# Design review: a nanobody against a molybdenum-binding protein

The target was the HTH domain of a molybdenum-binding protein from Desulfovibrionaceae.

Target sequence: MKQERFKLRLKLWIDADGENAFGPGSAALLKGVEETGSLAGAARALGMSYRAAWGRVRKIEARLGEAVLRKRGGNKAGYELTARGHAMLVAYEALFEEMDTLAQARFQELFASPESAGRVRDE

Starting nanobody, numbered sequentially along the chain: QVQLQESGGGLVQAGGSLRLSCAASRSISNFNSMNWYRQPPGMQRELVATIFRRGHTLYADSVKGRFTISRDRARNTVYLQMNSLKPEDTGVYYCNARHSGFLTGGYDGYWGQGTQVTVSS

The predicted pose of the binder on its target:
């Protein structure tokens, strides 16, 4: 593999009525809940305070108009994703993965060499 | 740390077929996608095919209907079946395993060393 000076980073977020409704931070938080089984675990993994993590959850739910976390059933403590929260995470992951794949491929075509990078604006 | 090893390349006549394999040193179930790229002589590396974790696939227009990406999770191996080969398919084929970090913006992940495919007239 040739050493490359430039690397493409992609960020995606979805607005609702002109405000951020769901983006990388939201997706990472919900994924962390799914992987760790708790909001506290997700917050720790992301370097967020528990209070900040809850603030983000409330913001997501306000923009969606429905819950994305619920208390675990039975005698287990903590929170899990609702069906809606899981569906949002899955959809966001799919969208990000597909767009990232295309963006990386186009980045390689357009920016792989000095000549290619210099021609990216010829259209 | 993941190592990827391509195999199955070689010389083939136009209209022929080849099957490429990419063996991974660890479980491929942890990657968001497994990809095949190719680099034609003197040209840029280009995406050929992708298989995502959930099984959905993506192909470059130039290979649609001729190439099929697949995987065997038990063997940690991804395949590229290449049919109806053309001289334009000549190049070095690379396997790529991508770990998408949507918080950090994604990156290339891991690459194999490549296998040569040469399609003669």
């Amino acid at each position: 593999m040739k050493q490359e000076r430039f690397k493409l980073r992609l960020k995606l977020w979805i607005d609702a009525d002109g405000e951020n409704a769901f983006g990388p931070g939201s997706a990472a938080l919900l994924k962390g809940v799914e992987e760790t089984g708790s909001l506290a675990g997700a917050a720790r993994a992301l370097g967020m305070s528990y209070r900040a993590a809850w603030g983000r959850v409330r913001k997501i739910e306000a923009r969606l108009g429905e819950a994305v976390l619920r208390k675990r059933g039975g005698n287990k403590a903590g929170y899990e994703l609702t069906a809606r929260g899981h569906a949002m995470l899955v959809a966001y992951e799919a969208l990000f993965e597909e767009m990232d794949t295309l963006a990386q491929a186009r980045f390689q075509e357009l920016f792989a060499s000095p000549e290619s990078a210099g021609r990216v604006r010829d259209e | 740390q993941v190592q990827l090893q391509e195999s199955g390349g070689g010389l083939v006549q136009a209209g022929g077929s080849l099957r490429l394999s990419c063996a991974a040193s660890r479980s491929i179930s942890n990657f968001n996608s497994m990809n095949w790229y190719r680099q034609p002589p003197g040209m840029q590396r280009e995406l050929v095919a992708t298989i995502f974790r959930r099984g959905h696939t993506l192909y470059a227009d130039s290979v649609k209907g001729r190439f099929t990406i697949s995987r065997d999770r038990a063997r940690n191996t991804v395949y590229l079946q290449m049919n109806s080969l053309k001289p334009e398919d000549t190049g070095v084929y690379y396997c790529n395993a991508r770990h998408s970090g949507f918080l950090t913006g994604g990156y290339d992940g891991y690459w194999g060393q490549g296998t040569q495919v040469t399609v003669s007239s």

Every structure and binding outcome here was computed, and none was measured.

## The CDR loops along the target's acidic helix

Round 1 introduced Phe52 to Ile and Tyr107 to Thr into the starting nanobody, and predicted binding declined sharply. Phe52, in CDR2, had rested against target Glu97, Glu98 and Thr101, while Tyr107, in CDR3, only grazed target Gln104. The variant could not be placed reliably, perhaps because isoleucine lacked the ring's broad face.

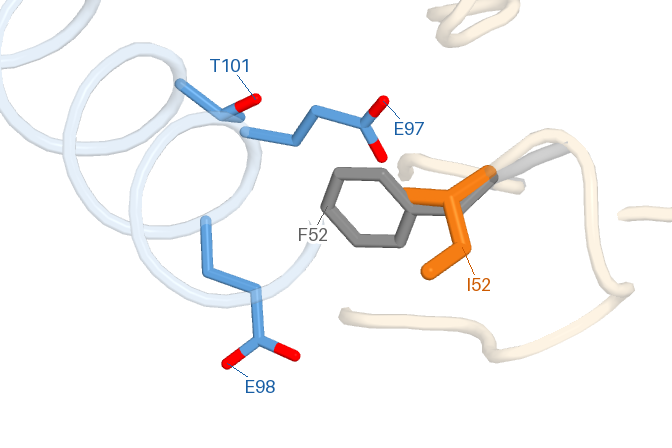
Phe52 to Ile, laid onto the parent's pose, with the old side chain gray, the new one orange and target Glu97, Glu98 and Thr101 blue. Here and below, any dashes link polar atoms that lie close in one sampled model; the text follows the consensus of the predictions, so the two can differ.

Once Asn32 to Ser and Tyr107 to Trp were made in round 2, the modelled interaction strengthened, and this variant became the parent. In CDR1, Ser32 stayed against target Glu97 without asparagine's hydrogen bond, and Trp107 found no lasting partner. Framework Tyr37 newly met target Ala105, but the contacts did not clearly explain the gain.

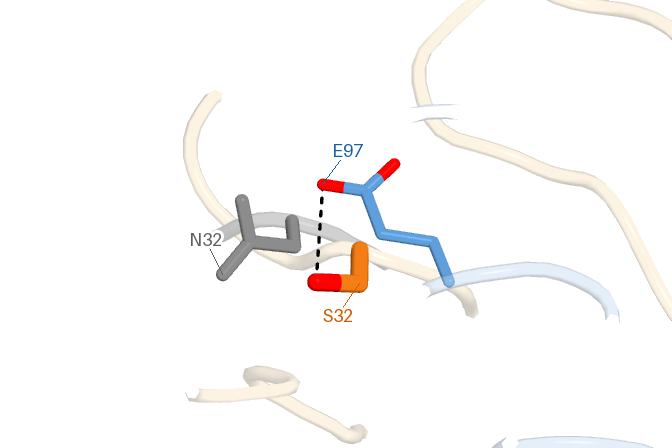
Asn32 to Ser beside target Glu97.

Round 3 compared a variant carrying Thr104 to Arg and Asp108 to Ala with the parent, and its predicted binding was far worse. CDR3 lost Thr104's backbone hydrogen bond to target Arg9 and Asp108's salt bridge to target Lys7, along with packing on target Pro24 and Ala28. A more positive loop probably suited that basic stretch poorly.

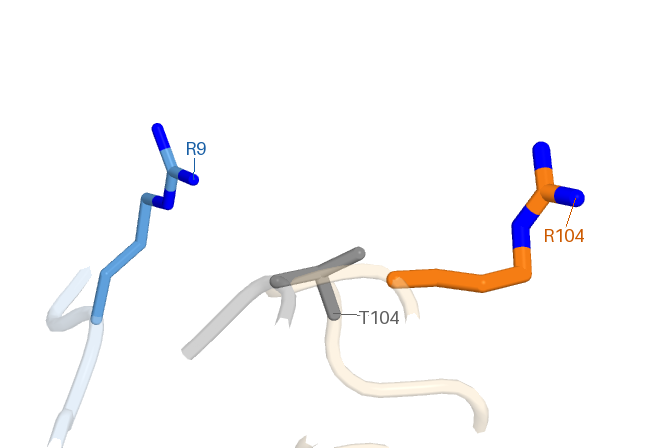
Thr104 to Arg beside target Arg9.

Modelled with the target, round 4's variant, Ser32 to Thr with Phe102 to Ile, seemed a weaker binder. Thr32 still touched target Glu97. In CDR3, Ile102 kept target Pro24, Ala27, Tyr92 and Glu93 but missed Ala28, Lys31 and Phe96, suggesting that the smaller side chain covered this patch less well in that pose.

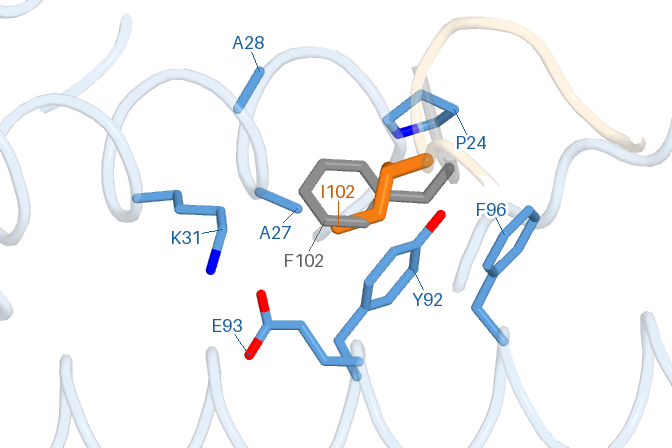
Phe102 to Ile among target Pro24, Ala27, Ala28, Lys31, Tyr92, Glu93 and Phe96.

Predicted affinity after round 5's Ser32 to Arg and Ser33 to Arg was greatly reduced. Ser32 had lain against target Glu97, and Ser33 had hydrogen-bonded to target Thr101. No dependable complex emerged, so two long side chains may have crowded the helix despite their complementary charge.

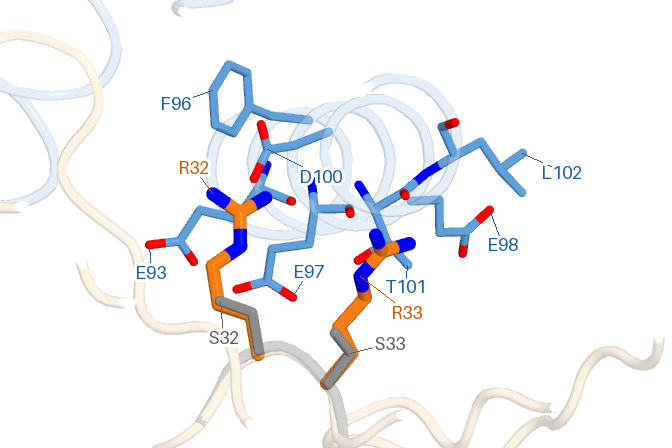
Ser32 to Arg and Ser33 to Arg, laid onto the parent's pose near target Glu97, Asp100 and Thr101.

Binding after round 6's Ser100 to Gly and Leu103 to Ile was predicted to be about the same, and the parent was kept. Gly100 gave up contact with target Phe96 and a hydrogen bond to target Asp100, while Ile103 kept target Ala28 but lost Pro24. Why these CDR3 losses cost so little was unclear.

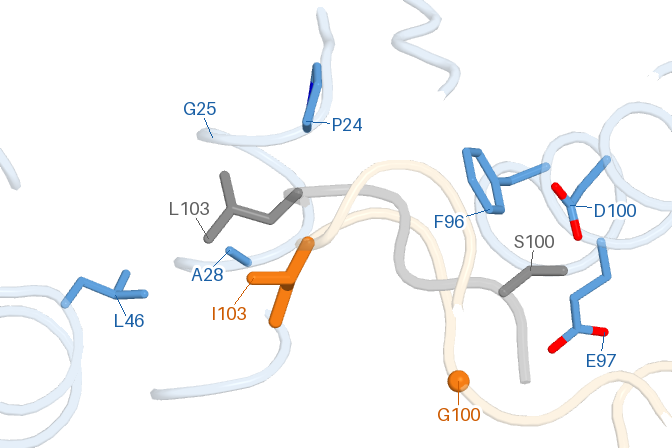
Ser100 to Gly and Leu103 to Ile near target Pro24, Ala28, Phe96 and Asp100.

When round 7 introduced Phe52 to Glu and Gly105 to Asn, predicted binding fell steeply, leaving no trustworthy pose. Glu52 would have brought negative charge toward target Glu98, where the ring had packed. Asn105 might also have disturbed the main-chain hydrogen bond between Gly105 and target Leu10.

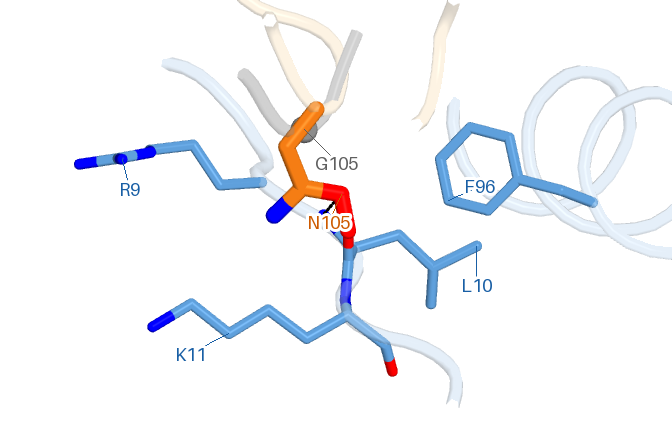
Gly105 to Asn with target Arg9, Leu10, Lys11 and Phe96.

## CDR3 and its neighbours around target Asp100 and Thr101

Once Arg98 to Tyr and Gly106 to Asp were made in round 8, the computed interaction strengthened, and both changes passed into the parent. Arg98 had formed a salt bridge with target Asp100 and touched Gln104, whereas Tyr98 packed against and hydrogen-bonded to both. Asp106, like the glycine, had no stable contact. The binder shifted, bringing Leu103 onto target Ala27 and Lys31 and taking Phe102 off target Pro24 and Ala27. Tyrosine's ring and hydroxyl offered a plausible explanation, although neither change was tested alone.

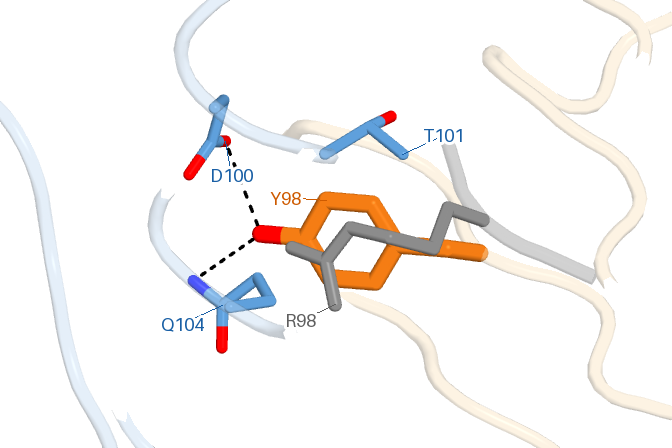
Arg98 to Tyr beside target Asp100, Thr101 and Gln104.

Round 9's variant, Asn35 to Pro with Phe102 to Met, was predicted to bind worse than the parent. Position 35 lost a marginal contact with target Thr101, and Met102 kept target Tyr92 and Phe96 but not Glu93. Ser32 also lost a hydrogen bond it had made in this parent to target Glu97, possibly because proline distorted CDR1.

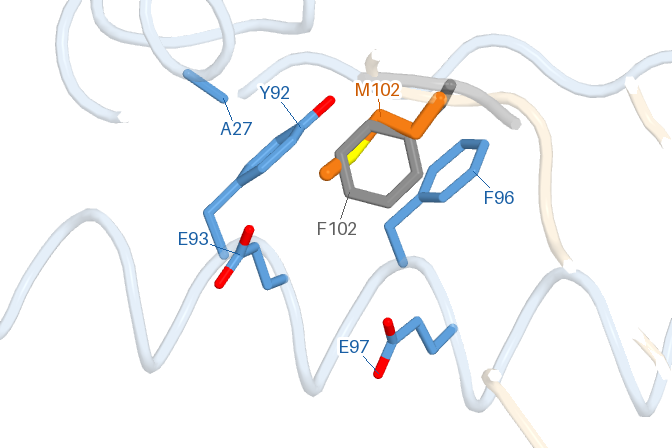
Phe102 to Met among target Ala27, Tyr92, Glu93, Phe96 and Glu97.

With Ser33 to Gly and Tyr98 to Gln, round 10's variant was modelled as a much weaker binder. Gly33 could not make serine's hydrogen bond to target Thr101. In a shifted pose, Gln98 bonded to that threonine instead of target Asp100 and Gln104, apparently too little to offset the losses.

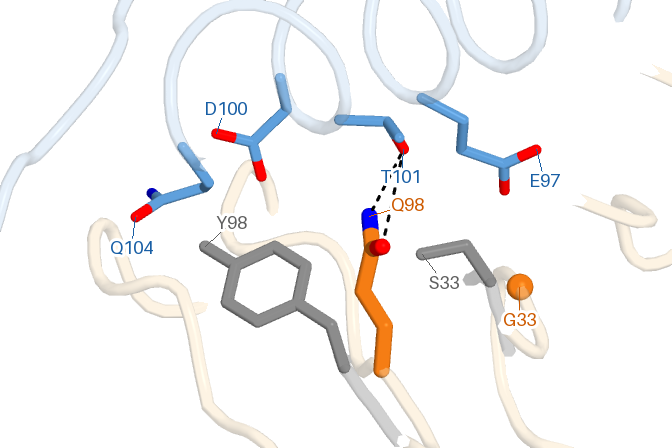
Ser33 to Gly and Tyr98 to Gln with target Glu97, Asp100, Thr101 and Gln104.

Expected affinity after round 11's Phe52 to Arg and Ser100 to Asp was far lower, and the complex could not be modelled with confidence. Phe52 had covered target Glu98 and Thr101, and Ser100 had hydrogen-bonded to target Asp100. Removing the ring and setting one acid against another could each have contributed.

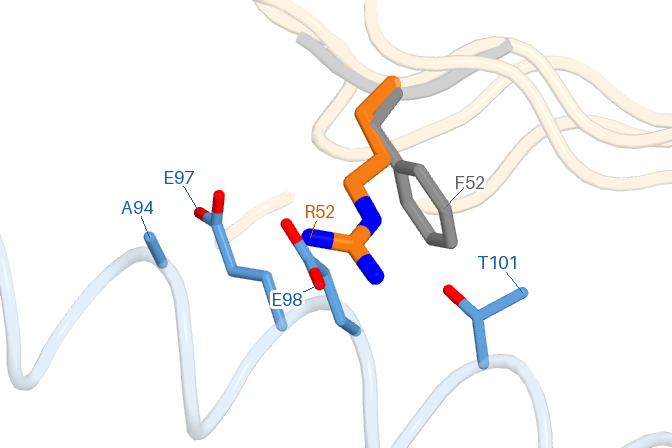
Phe52 to Arg, laid onto the parent's pose near target Ala94, Glu97, Glu98 and Thr101.

Predicted binding after round 12's Leu58 to Gly and Tyr98 to Pro was severely reduced, with no reliable placement. The changes removed CDR2's hydrophobic contact with target Leu102 and the side chain that held target Asp100 and Gln104. Proline may also have strained the base of CDR3.

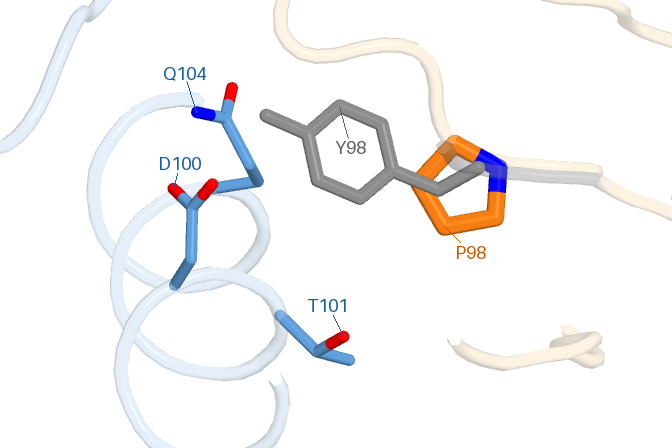
Tyr98 to Pro, laid onto the parent's pose beside target Asp100, Thr101 and Gln104.

## The CDR2 flank and the CDR3 tip

When round 13 introduced Thr50 to Tyr and Arg54 to Tyr, predicted binding declined. Tyr50 lay against target Thr101 and Leu102, where threonine had only brushed the former. Tyr54 kept target Ala94, added Val90 and hydrogen-bonded to Glu93. However, the binder moved, and framework Tyr37 and Leu47 both left target Ala105. The rings seemed to gain local contacts at the expense of the overall fit.

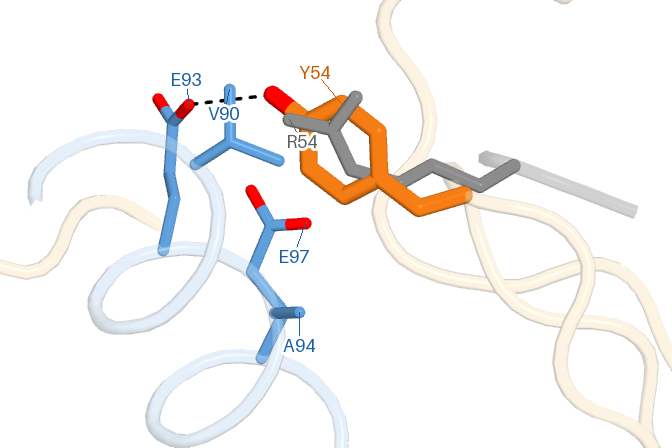
Arg54 to Tyr near target Val90, Glu93, Ala94 and Glu97.

Once Leu103 to Asn and Trp107 to Asp were made in round 14, the modelled interaction weakened. Leu103 had spanned target Ala27, Ala28, Lys31 and Glu93, but polar Asn103 reached only Ala28. Trp107, by then resting on target Arg9 and Phe96, gave way to an acid close to target Asp100. Lost packing and repulsion were both plausible causes.

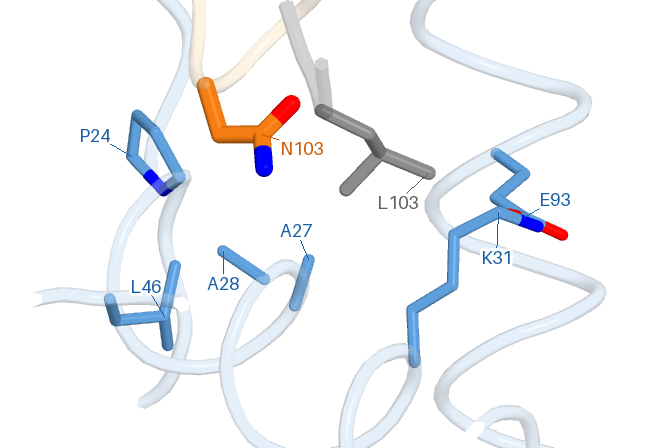
Leu103 to Asn among target Pro24, Ala27, Ala28, Lys31 and Glu93.

Round 15 set Tyr98 to Gly with Leu103 to Glu against the parent, and computed binding was far worse. Gly98 kept none of tyrosine's contacts. The pose changed, Glu103 left leucine's patch for a salt bridge with target Lys11, and binder Ser32 and Ser100 lost their hydrogen bonds. The new charge pair apparently could not compensate.

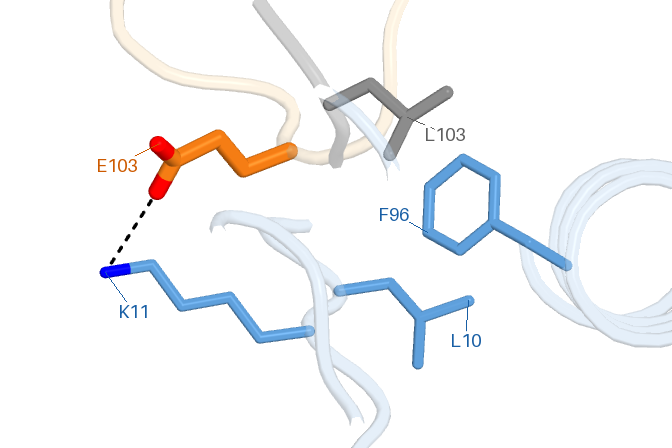
Leu103 to Glu, with the parent laid onto the new pose, near target Leu10, Lys11 and Phe96.

Modelled in the complex, round 16's variant, His56 to Arg with Phe102 to Ile, appeared a stronger binder and became the parent. His56 had scarcely reached target Glu98, whereas the longer, positive Arg56 packed against it and formed a salt bridge. Ile102 kept target Phe96 and traded Tyr92 and Glu93 for Leu10, Pro24 and Asp100. Binder Arg53 also gained a salt bridge to target Glu93. The same isoleucine had accompanied a decline in round 4, so either its value depended on context or Arg56 outweighed its cost.

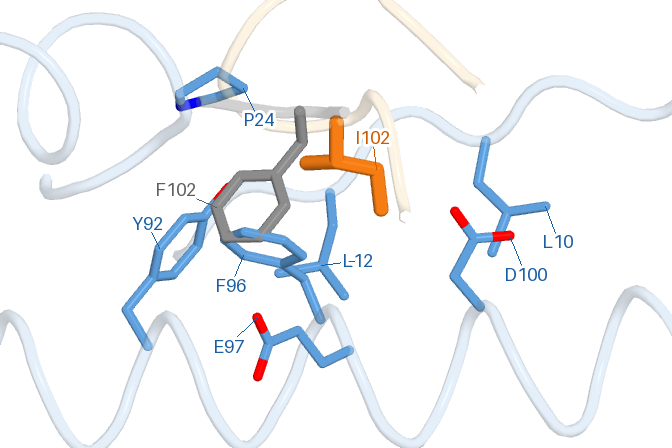
Phe102 to Ile among target Leu10, Leu12, Pro24, Tyr92, Phe96 and Asp100.

## The whole interface

The round 16 design was the best overall, with far better predicted binding than the start. It carried Asn32 to Ser, His56 to Arg, Arg98 to Tyr, Phe102 to Ile, Gly106 to Asp and Tyr107 to Trp.

Final nanobody: QVQLQESGGGLVQAGGSLRLSCAASRSISNFSSMNWYRQPPGMQRELVATIFRRGRTLYADSVKGRFTISRDRARNTVYLQMNSLKPEDTGVYYCNAYHSGILTGDWDGYWGQGTQVTVSS

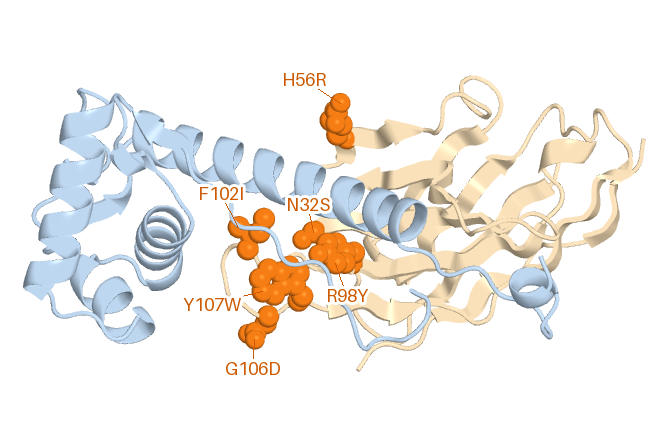
The final complex, with the target pale blue, the binder pale orange and side chains that differ from the start as orange spheres.

Because every round paired two changes, preferences at single positions remained inferences. Along the target's acidic helix, the predictions favored two binder aromatics: Phe52 over target Glu98 and Thr101, and Tyr98 bonding to target Asp100 and Gln104. Every variant that replaced either fared far worse. Small polar residues suited binder positions 32 and 33, while Ser100 seemed more dispensable. Binder arginines at 53, 54 and 56 complemented the target's Glu93, Glu97 and Glu98.

At the CDR3 tip, the predictions favored hydrophobic side chains at 102 and 103, facing target Pro24 and Phe96, with Trp107 against target Arg9. Binder Leu58 on target Leu102, and binder Tyr37 and Leu47 on target Ala105, extended the nonpolar contact. The models disfavored variants with acids at binder positions 52, 100, 103 or 107, prolines at 35 or 98, paired arginines at 32 and 33, paired tyrosines at 50 and 54, or a more positive CDR3 beside target Lys7 and Arg9.